A binder for this site on the DUF3253 domain-containing protein from Betaproteobacteria has to satisfy a chemically mixed surface. Arginines, a histidine and an aspartate lie near tryptophans and isoleucines, and much of the site is loop, where backbone groups can offer hydrogen bonds. The problem is to cover the nonpolar atoms without stranding the polar ones. All structures and binding outcomes here came from a predictive model, and none was measured in the laboratory.

Target sequence: MDKQLVIAVAAQIRDYLSRRPHASDTAEGIHQWWICWDTTPEAISVTIAALEHLESKDLIAQWKSGNRMIWRRSVTRQSNGPALPDRMKTMGEI

Starting binder, an 86-residue minibinder: VSSSVDDLFDLAYDFTEELMEYMLKKLKKRVPNVKDASDEELDRLMTEVVKEIISQYSDDVDEEDLSIIVDNLVGKLAKYVKRKLA

Here is the predicted structure of the unmutated complex.
């Protein structure tokens, strides 16, 4: 998997969320609508790798909506400092 | 326990070309020369169209869910408009 390509796609996903912070979609929807492909879209595995990259940085998270797994910006309590209440910070992770 | 809100989320995620064409037609009635409108005016008008569609499914959508559905549908409509009118 081309690491530079994955990072570039991840940057487009972050840019989309900066403009529409409440947006969410399946990996297929993000692949189709959030990313600007120059010609032929890459394989969806590139988009999934980019999403997993952002997830590893706690920038995006998976949520269930009906029978779908969707991706949306990570909903963490906005950090007001180093205080990390166990109840609020850990609910979005395994 | 509202199934009409669930239907709205299904609409947002099971995005169809038929829905986008319907919304595009409503947008064109509001601004026939899409290329002449500012990005801010287009975003406002697309938001009005999307909210009109949402109201047809439910009048009881809390503001948090409304924000999610609006951002999802307006984002896709904006991309669709750019593709169709380029």
């Amino acid at each position: 998997m081309d690491k530079q390509l994955v990072i570039a796609v991840a940057a487009q996903i972050r840019d989309y969320l900066s403009r529409r912070p409440h947006a969410s979609d399946t990996a297929e929807g993000i692949h189709q609508w959030w990313i600007c492909w120059d010609t032929t879209p890459e394989a969806i595995s590139v988009t999934i790798a980019a999403l997993e990259h952002l997830e590893s940085k706690d920038l995006i998270a998976q949520w269930k909506s009906g029978n779908r797994m969707i991706w949306r910006r990570s909903v963490t309590r906005q950090s007001n400092g180093p205080a990390l209440p166990d109840r609020m910070k850990t609910m979005g992770e395994i | 326990v509202s199934s009409s809100v669930d239907d709205l989320f299904d609409l947002a995620y099971d995005f169809t070309e038929e829905l986008m064409e319907y919304m595009l037609k409503k947008l064109k009635k509001r601004v026939p020369n899409v290329k002449d409108a500012s990005d801010e005016e287009l975003d406002r008008l697309m938001t009005e169209v999307v909210k009109e569609i949402i109201s047809q499914y439910s009048d009881d959508v809390d503001e948090e869910d409304l924000s999610i559905i609006v951002d999802n549908l307006v984002g896709k409509l904006a991309k669709y408009v750019k593709r169709k009118l380029a």

At the start, the binder's helix 1 and the following loop faced target Ser24, Asp25, Trp33, Arg68 and Ile70. Helix 4 ran past the target's Arg20 to Asp25 loop and on to Trp33, while helix 3 reached Arg20. A script chose the binder mutations, and each round was built on and compared with the best design so far.

Round 1 combined Asp10Ser in helix 1 with Ser67Ala in helix 4, and predicted binding was essentially unchanged. Binder residue 10 exchanged its salt bridge to target Arg68 for a hydrogen bond, and Ala67 lay against target His22 as serine had. Similar contacts apparently sufficed, but with no gain the starting design was retained.

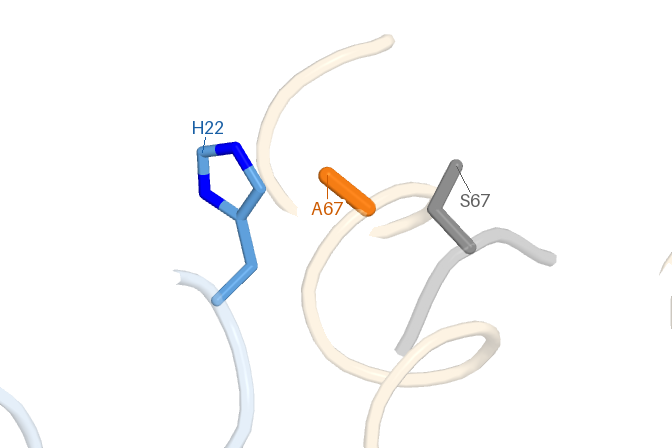
Ser67Ala beside target His22, with the old side chain gray, the new one orange and target residues blue. Throughout, dashed lines are the polar contacts of just the one model drawn; a bond that most other predictions lack is treated as absent in the text.

Round 2 introduced Tyr13Thr in helix 1 and Gly75Glu in helix 4. Predicted binding was much weaker, and the model could not place the binder reliably. Tyr13 had hydrogen-bonded to target Ser24 and rested against Ser24, Asp25, Arg68 and Ile70, a span threonine is probably too short to cover. Glutamate also added bulk where Gly75 had grazed target Tyr16 and Arg20. Either mutation could have been responsible, and both were discarded.

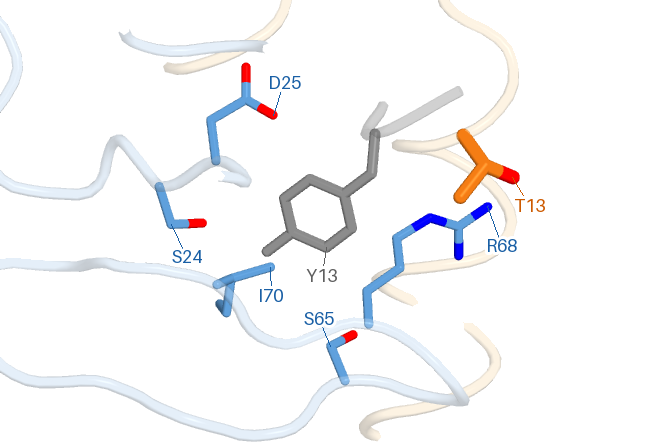
Tyr13Thr laid onto the earlier pose, with target Ser24, Asp25, Arg68 and Ile70.

In round 3, Ile68Thr in helix 4 strengthened predicted binding and was kept. Isoleucine had brushed target His22, Ser24 and Arg72, whereas threonine brushed only His22 and Ser24. No new bond appeared, but a smaller, hydroxyl-bearing side chain plausibly suited this polar edge better.

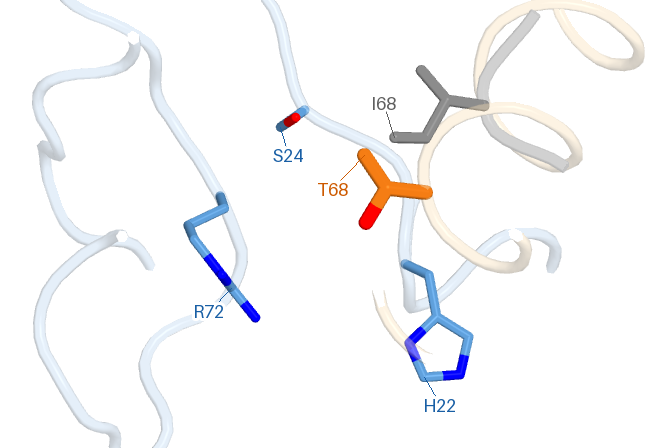
Ile68Thr near target His22, Ser24 and Arg72.

Round 4 paired Asp6Phe in helix 1 with Lys79Phe in helix 4, for a strongly negative predicted effect. Neither residue at position 6 made lasting contact with the target. Phe79 kept lysine's contact with target Trp33 and added Ile35, so the contacts did not explain the loss. The pair was dropped.

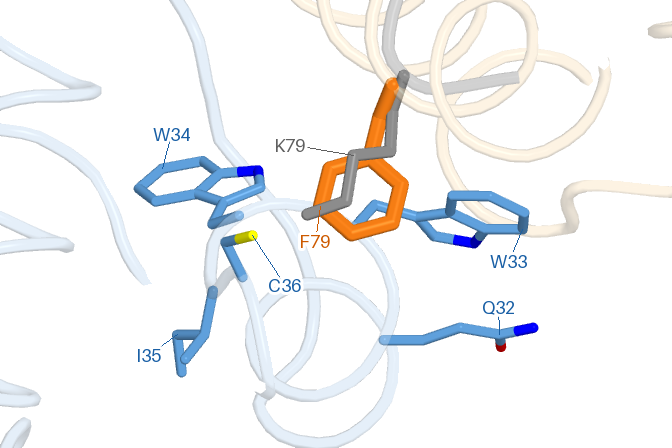
Lys79Phe near target Trp33 and Ile35.

Glu64Gln and Asp71Thr, both in helix 4, made up round 5. Predicted binding became far weaker, and neither was kept. Glutamine lost the salt bridge to target Arg87. Asp71 had lain against target Arg20, His22 and Ala23 and hydrogen-bonded to the His22 backbone, but threonine retained only Ala23. Binder Ser67 also left His22, although Asn72 gained a hydrogen bond to target Asp25. The losses may have added together.

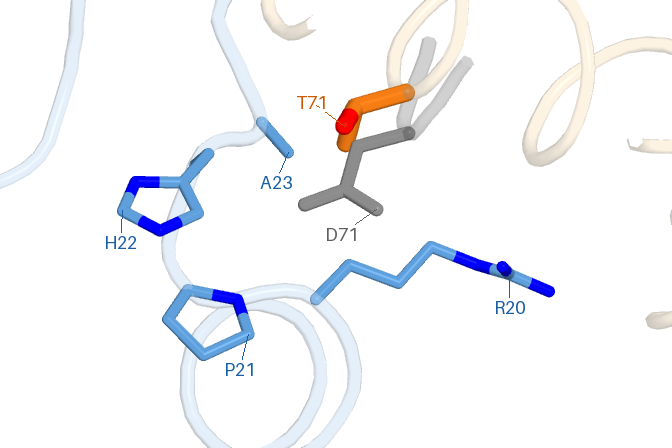
Asp71Thr beside target Arg20, His22 and Ala23.

Round 6 placed Asp6Met and Phe9Trp in helix 1, and the predicted effect was negative. Position 6 still had no stable partner, while Trp9 only grazed target Arg68, which phenylalanine had not reliably reached. Binder Lys79 gained a hydrogen bond to the target Trp33 backbone. These contacts gave no clear reason for the decline, and the mutations were set aside.

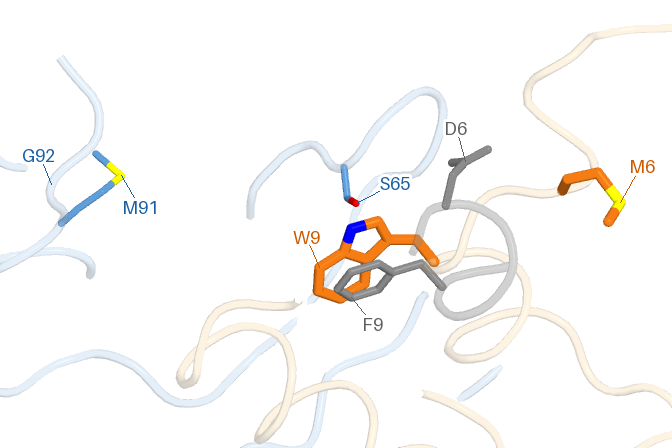
Phe9Trp and Asp6Met with target Ser65, Met91 and Gly92.

In round 7, Asp14Ser in the loop after helix 1 came with Thr68Ile, and predicted binding weakened. Serine made only glancing contact with target Arg68, where aspartate had formed a salt bridge. Binder Ile68 again brushed target Arg72. Since reversing round 3 could itself explain the decline, the value of Asp14 remained uncertain. Thr68 and Asp14 stayed.

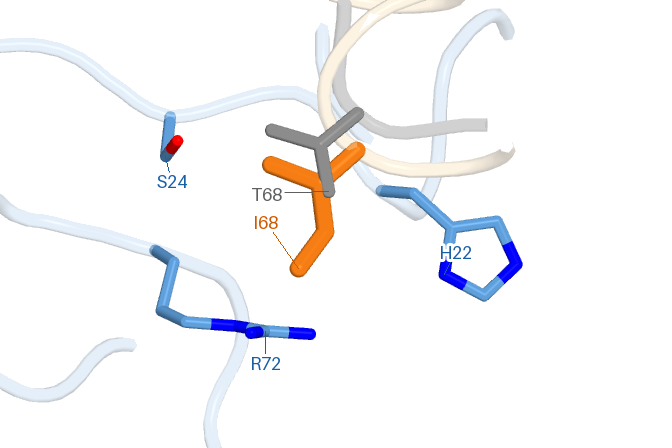
Thr68Ile near target His22, Ser24 and Arg72.

Round 8 tested Asp71Ile and Arg83Val in helix 4. The predicted effect was roughly neutral, so the best design so far stood. Ile71 lay against target His22 and Ala23 but lost Arg20 and the backbone hydrogen bond. Val83 gave up arginine's contact with target Trp33 and its bond to the Gln32 backbone, and binder Ser67 left His22. New contacts may have compensated: binder Tyr13 reached target Thr26, while binder Asn72 and Lys79 hydrogen-bonded to target Asp25 and the Trp33 backbone, respectively.

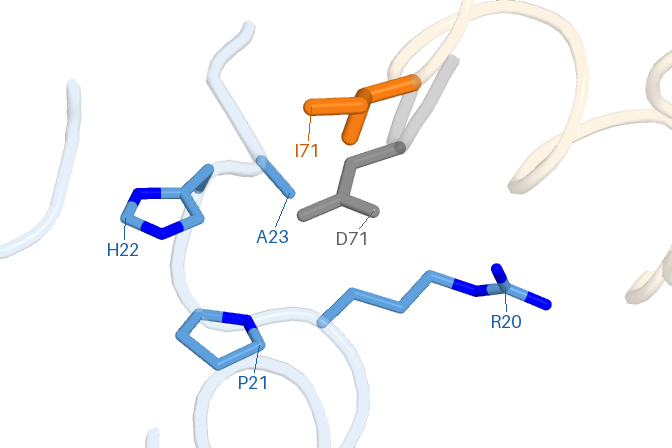
Asp71Ile beside target Arg20, His22 and Ala23.

With Ser3Val near the N terminus and Asn72Lys in helix 4, round 9 gave much weaker predicted binding and no dependable model of the complex. Ser3 had held no target contact, whereas Asn72 had hydrogen-bonded to the target Ser24 backbone. Replacing that compact amide with a long, charged chain was the likelier cause, though not an isolated one. Both were rejected.

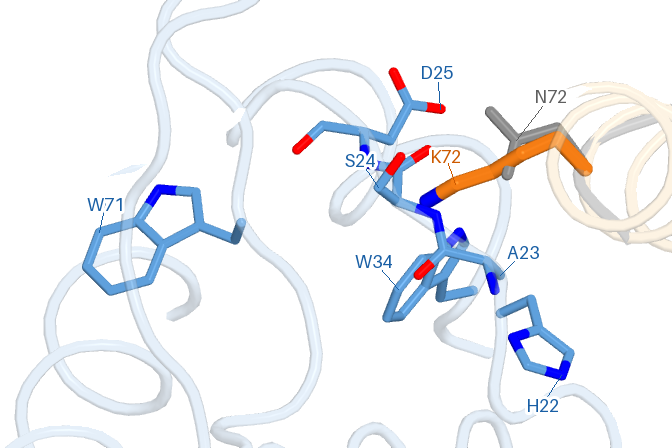
Asn72Lys laid onto the earlier pose, with target His22, Ala23, Ser24 and Asp25.

Round 10 changed only Tyr13Gln. The predicted effect was strongly negative, and tyrosine stayed. Glutamine merely skimmed target Ser24, Asp25, Arg68 and Ile70, and the hydrogen bond to Ser24 disappeared. Polarity alone apparently could not replace a broad ring with a well-placed hydroxyl.

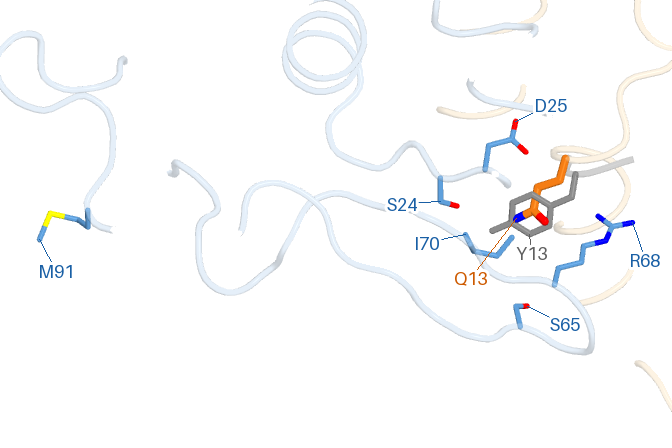
Tyr13Gln among target Ser24, Asp25, Arg68 and Ile70.

Round 11 joined Tyr13Leu to Lys76Gly in helix 4. Predicted binding was again far weaker, with no trustworthy placement of the binder. Leucine lacked tyrosine's ring and hydroxyl. Glycine, which also tends to destabilize helices, removed a lysine that had formed a salt bridge with target Asp25 and lain against Trp33. Their separate costs were unknown, and neither was retained.

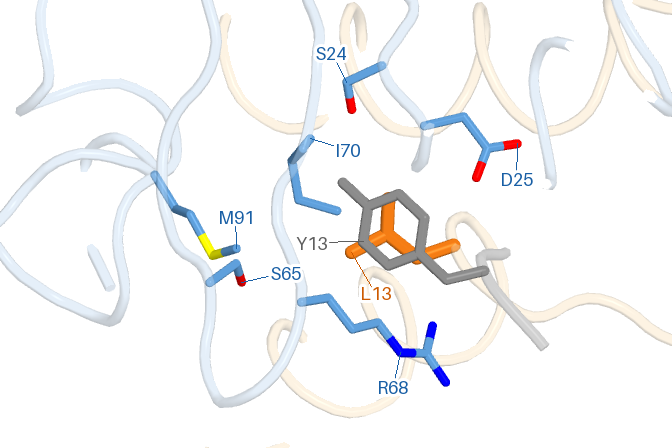
Tyr13Leu with target Ser24, Asp25, Arg68 and Ile70.

Phe9Pro and Glu64Asp followed in round 12, weakened predicted binding and were dropped. Neither residue at position 9 had a lasting target contact, but proline may have disturbed helix 1. Asp64 preserved the charge yet lost the salt bridge to target Arg87, perhaps because it was one methylene shorter.

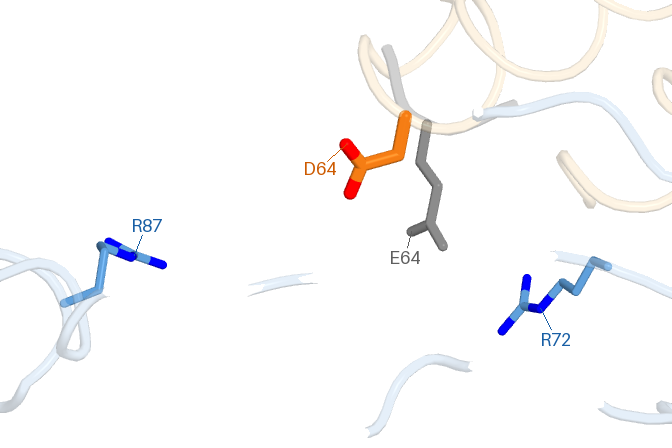
Glu64Asp with target Arg72 and Arg87.

Round 13 brought Lys35Arg in a binder loop together with Lys79Met. Predicted binding was stronger, and both were carried forward. Position 35 stayed clear of the target, while Met79 kept the contact with target Trp33 and added Cys36. A flexible, uncharged chain plausibly fitted this nonpolar patch better than lysine or the rigid phenylalanine of round 4, although no round tested position 79 alone.

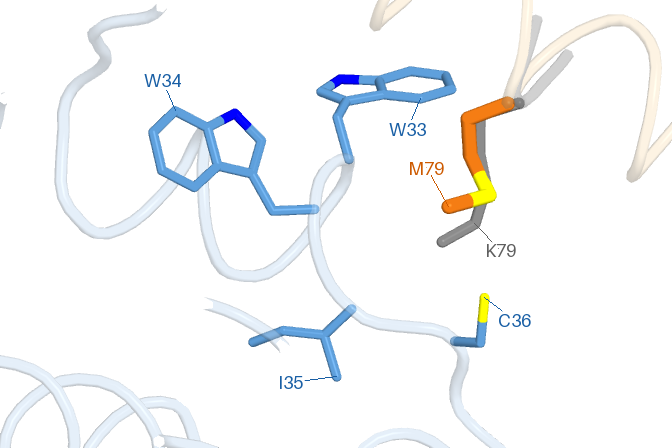
Lys79Met near target Trp33 and Cys36.

In round 14, Met46Thr in helix 3 had a negative predicted effect and was not kept. Neither side chain engaged the target, so interface contacts offered no explanation. The shorter, branched threonine may have supported the binder's own fold less well.

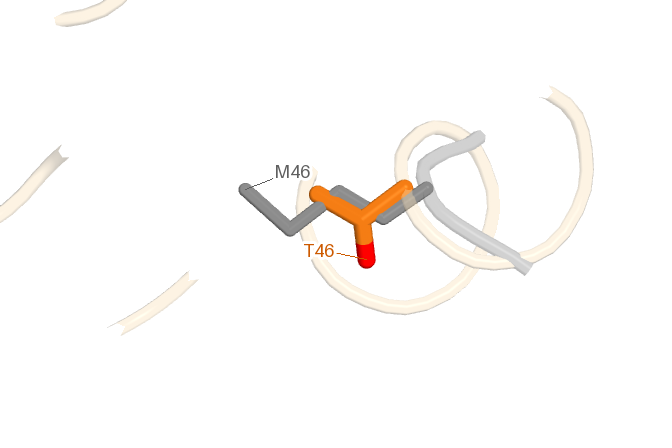
Met46Thr, with no target residue close enough to be drawn.

Round 15 examined Asn72His, which made predicted binding much weaker. Histidine preserved the hydrogen bond to the target Ser24 backbone and added contact with Asp25, so no lost bond accounted for the result. Taken with round 9, this suggested little tolerance for larger side chains here, and asparagine remained.

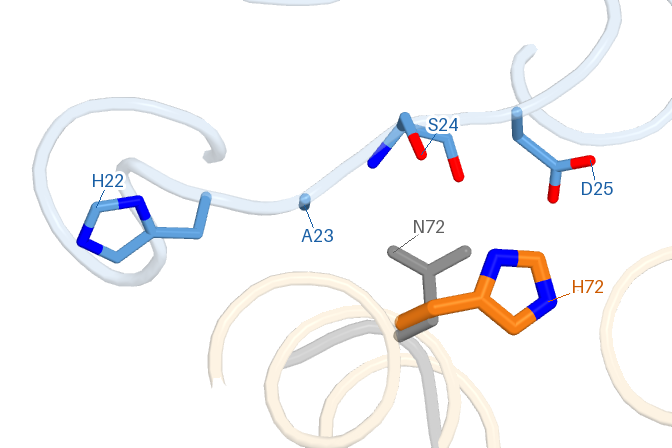
Asn72His beside target Ser24 and Asp25.

Arg83Phe was the sole mutation in round 16, and predicted binding was weaker. Phenylalanine lost both the hydrogen bond to the target Gln32 backbone and the contact with Trp33. That probably explained the decline, although round 8 suggested that the same loss could be offset when position 71 also changed. Arginine was retained.

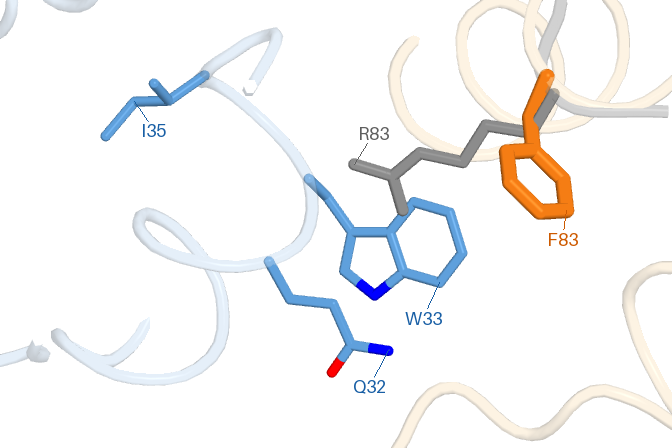
Arg83Phe near target Gln32 and Trp33.

Round 17 combined Asp43Phe in helix 3 with Asp71Met. The predicted effect was strongly negative, leaving the binder's position uncertain, and both were discarded. Asp43 had formed a salt bridge with target Arg20, and Asp71 had lain against the same arginine. Because an uncharged residue 71 had been tolerated in round 8, the loss of Asp43, or of both acids together, was a plausible cause.

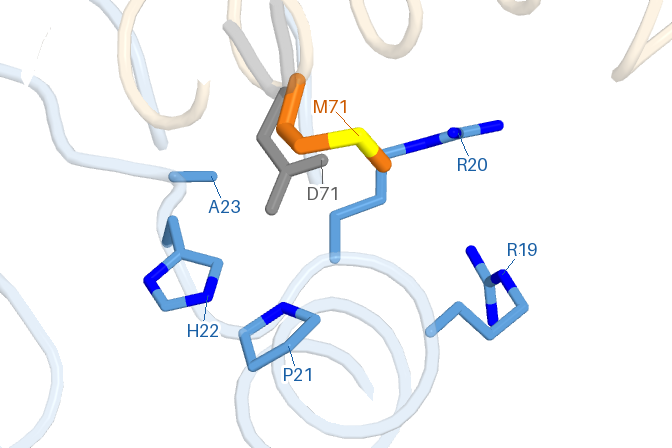
Asp71Met laid onto the earlier pose, with target Arg20, His22 and Ala23.

In round 18, Gly75Ala left predicted binding far weaker, so glycine stayed. The added methyl group pressed against target Arg20, which glycine had only grazed. Binder Asp71 lost its contact with Arg20 and its bond to the His22 backbone, and Ser67 lost His22. Even a methyl apparently prevented helix 4 from settling closely, consistent with the result for glutamate in round 2.

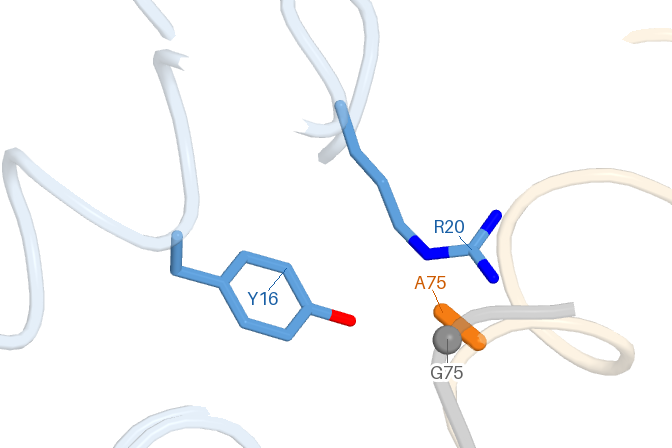
Gly75Ala beside target Tyr16 and Arg20.

Round 19 paired Phe15Met in the loop after helix 1 with Met20Leu in helix 2. The predicted effect was positive, and both were kept. Met15 lay against target Trp33 as phenylalanine had, and Leu20 now joined it, where Met20 had made no lasting contact. Binder Lys82 reached target Cys36, while Arg83 left Trp33. A snugger nonpolar fit around the tryptophan probably helped, but neither mutation could be credited alone.

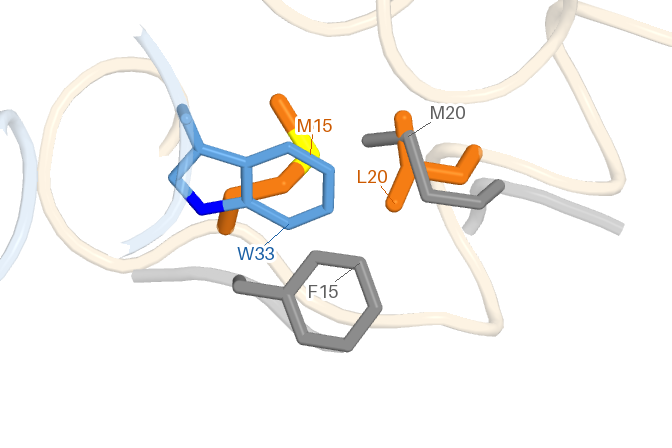
Phe15Met and Met20Leu around target Trp33.

This design was the best overall, carrying Phe15Met, Met20Leu, Lys35Arg, Ile68Thr and Lys79Met. Its predicted binding was much stronger than that of the starting design, and its interface was modelled with confidence.

Final binder: VSSSVDDLFDLAYDMTEELLEYMLKKLKKRVPNVRDASDEELDRLMTEVVKEIISQYSDDVDEEDLSTIVDNLVGKLAMYVKRKLA

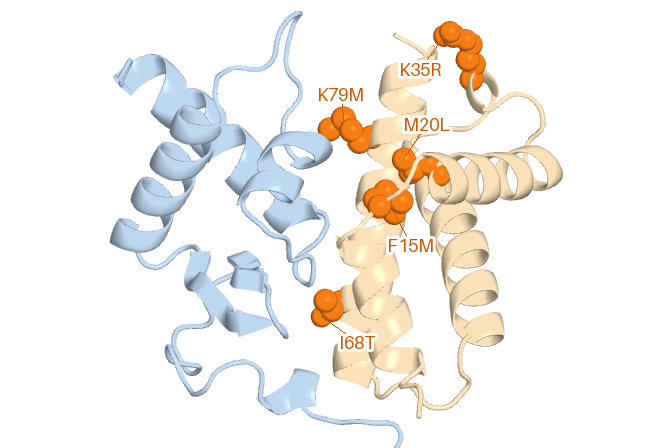
The whole final complex, with the target pale blue, the binder pale orange and side chains that differ from the start as orange spheres.

The predictions favored a binder that fitted closely against the target's Arg20 to Asp25 loop. That meant tyrosine at binder position 13 for its ring and hydroxyl, glycine at 75 for clearance, asparagine at 72 for the Ser24 backbone, and threonine over isoleucine at 68. Around target Trp33 and Cys36, they favored nonpolar side chains, with binder Met15, Leu20 and Met79 alongside Tyr80, although those gains came from paired mutations.

The preferred design also complemented the target's charges: binder Asp10 and Asp14 met target Arg68, Asp43 met Arg20, and Lys76 met Asp25. Binder Asp71 and Arg83 bonded to the target backbone at His22 and Gln32. The evidence here was less firm, since positions 10, 71 and 83 accepted some replacements in combination. The predictions argued against smaller side chains at 13, larger ones at 72 and 75, phenylalanine at 83, and treating residues outside the interface, such as binder Met46, as free to change.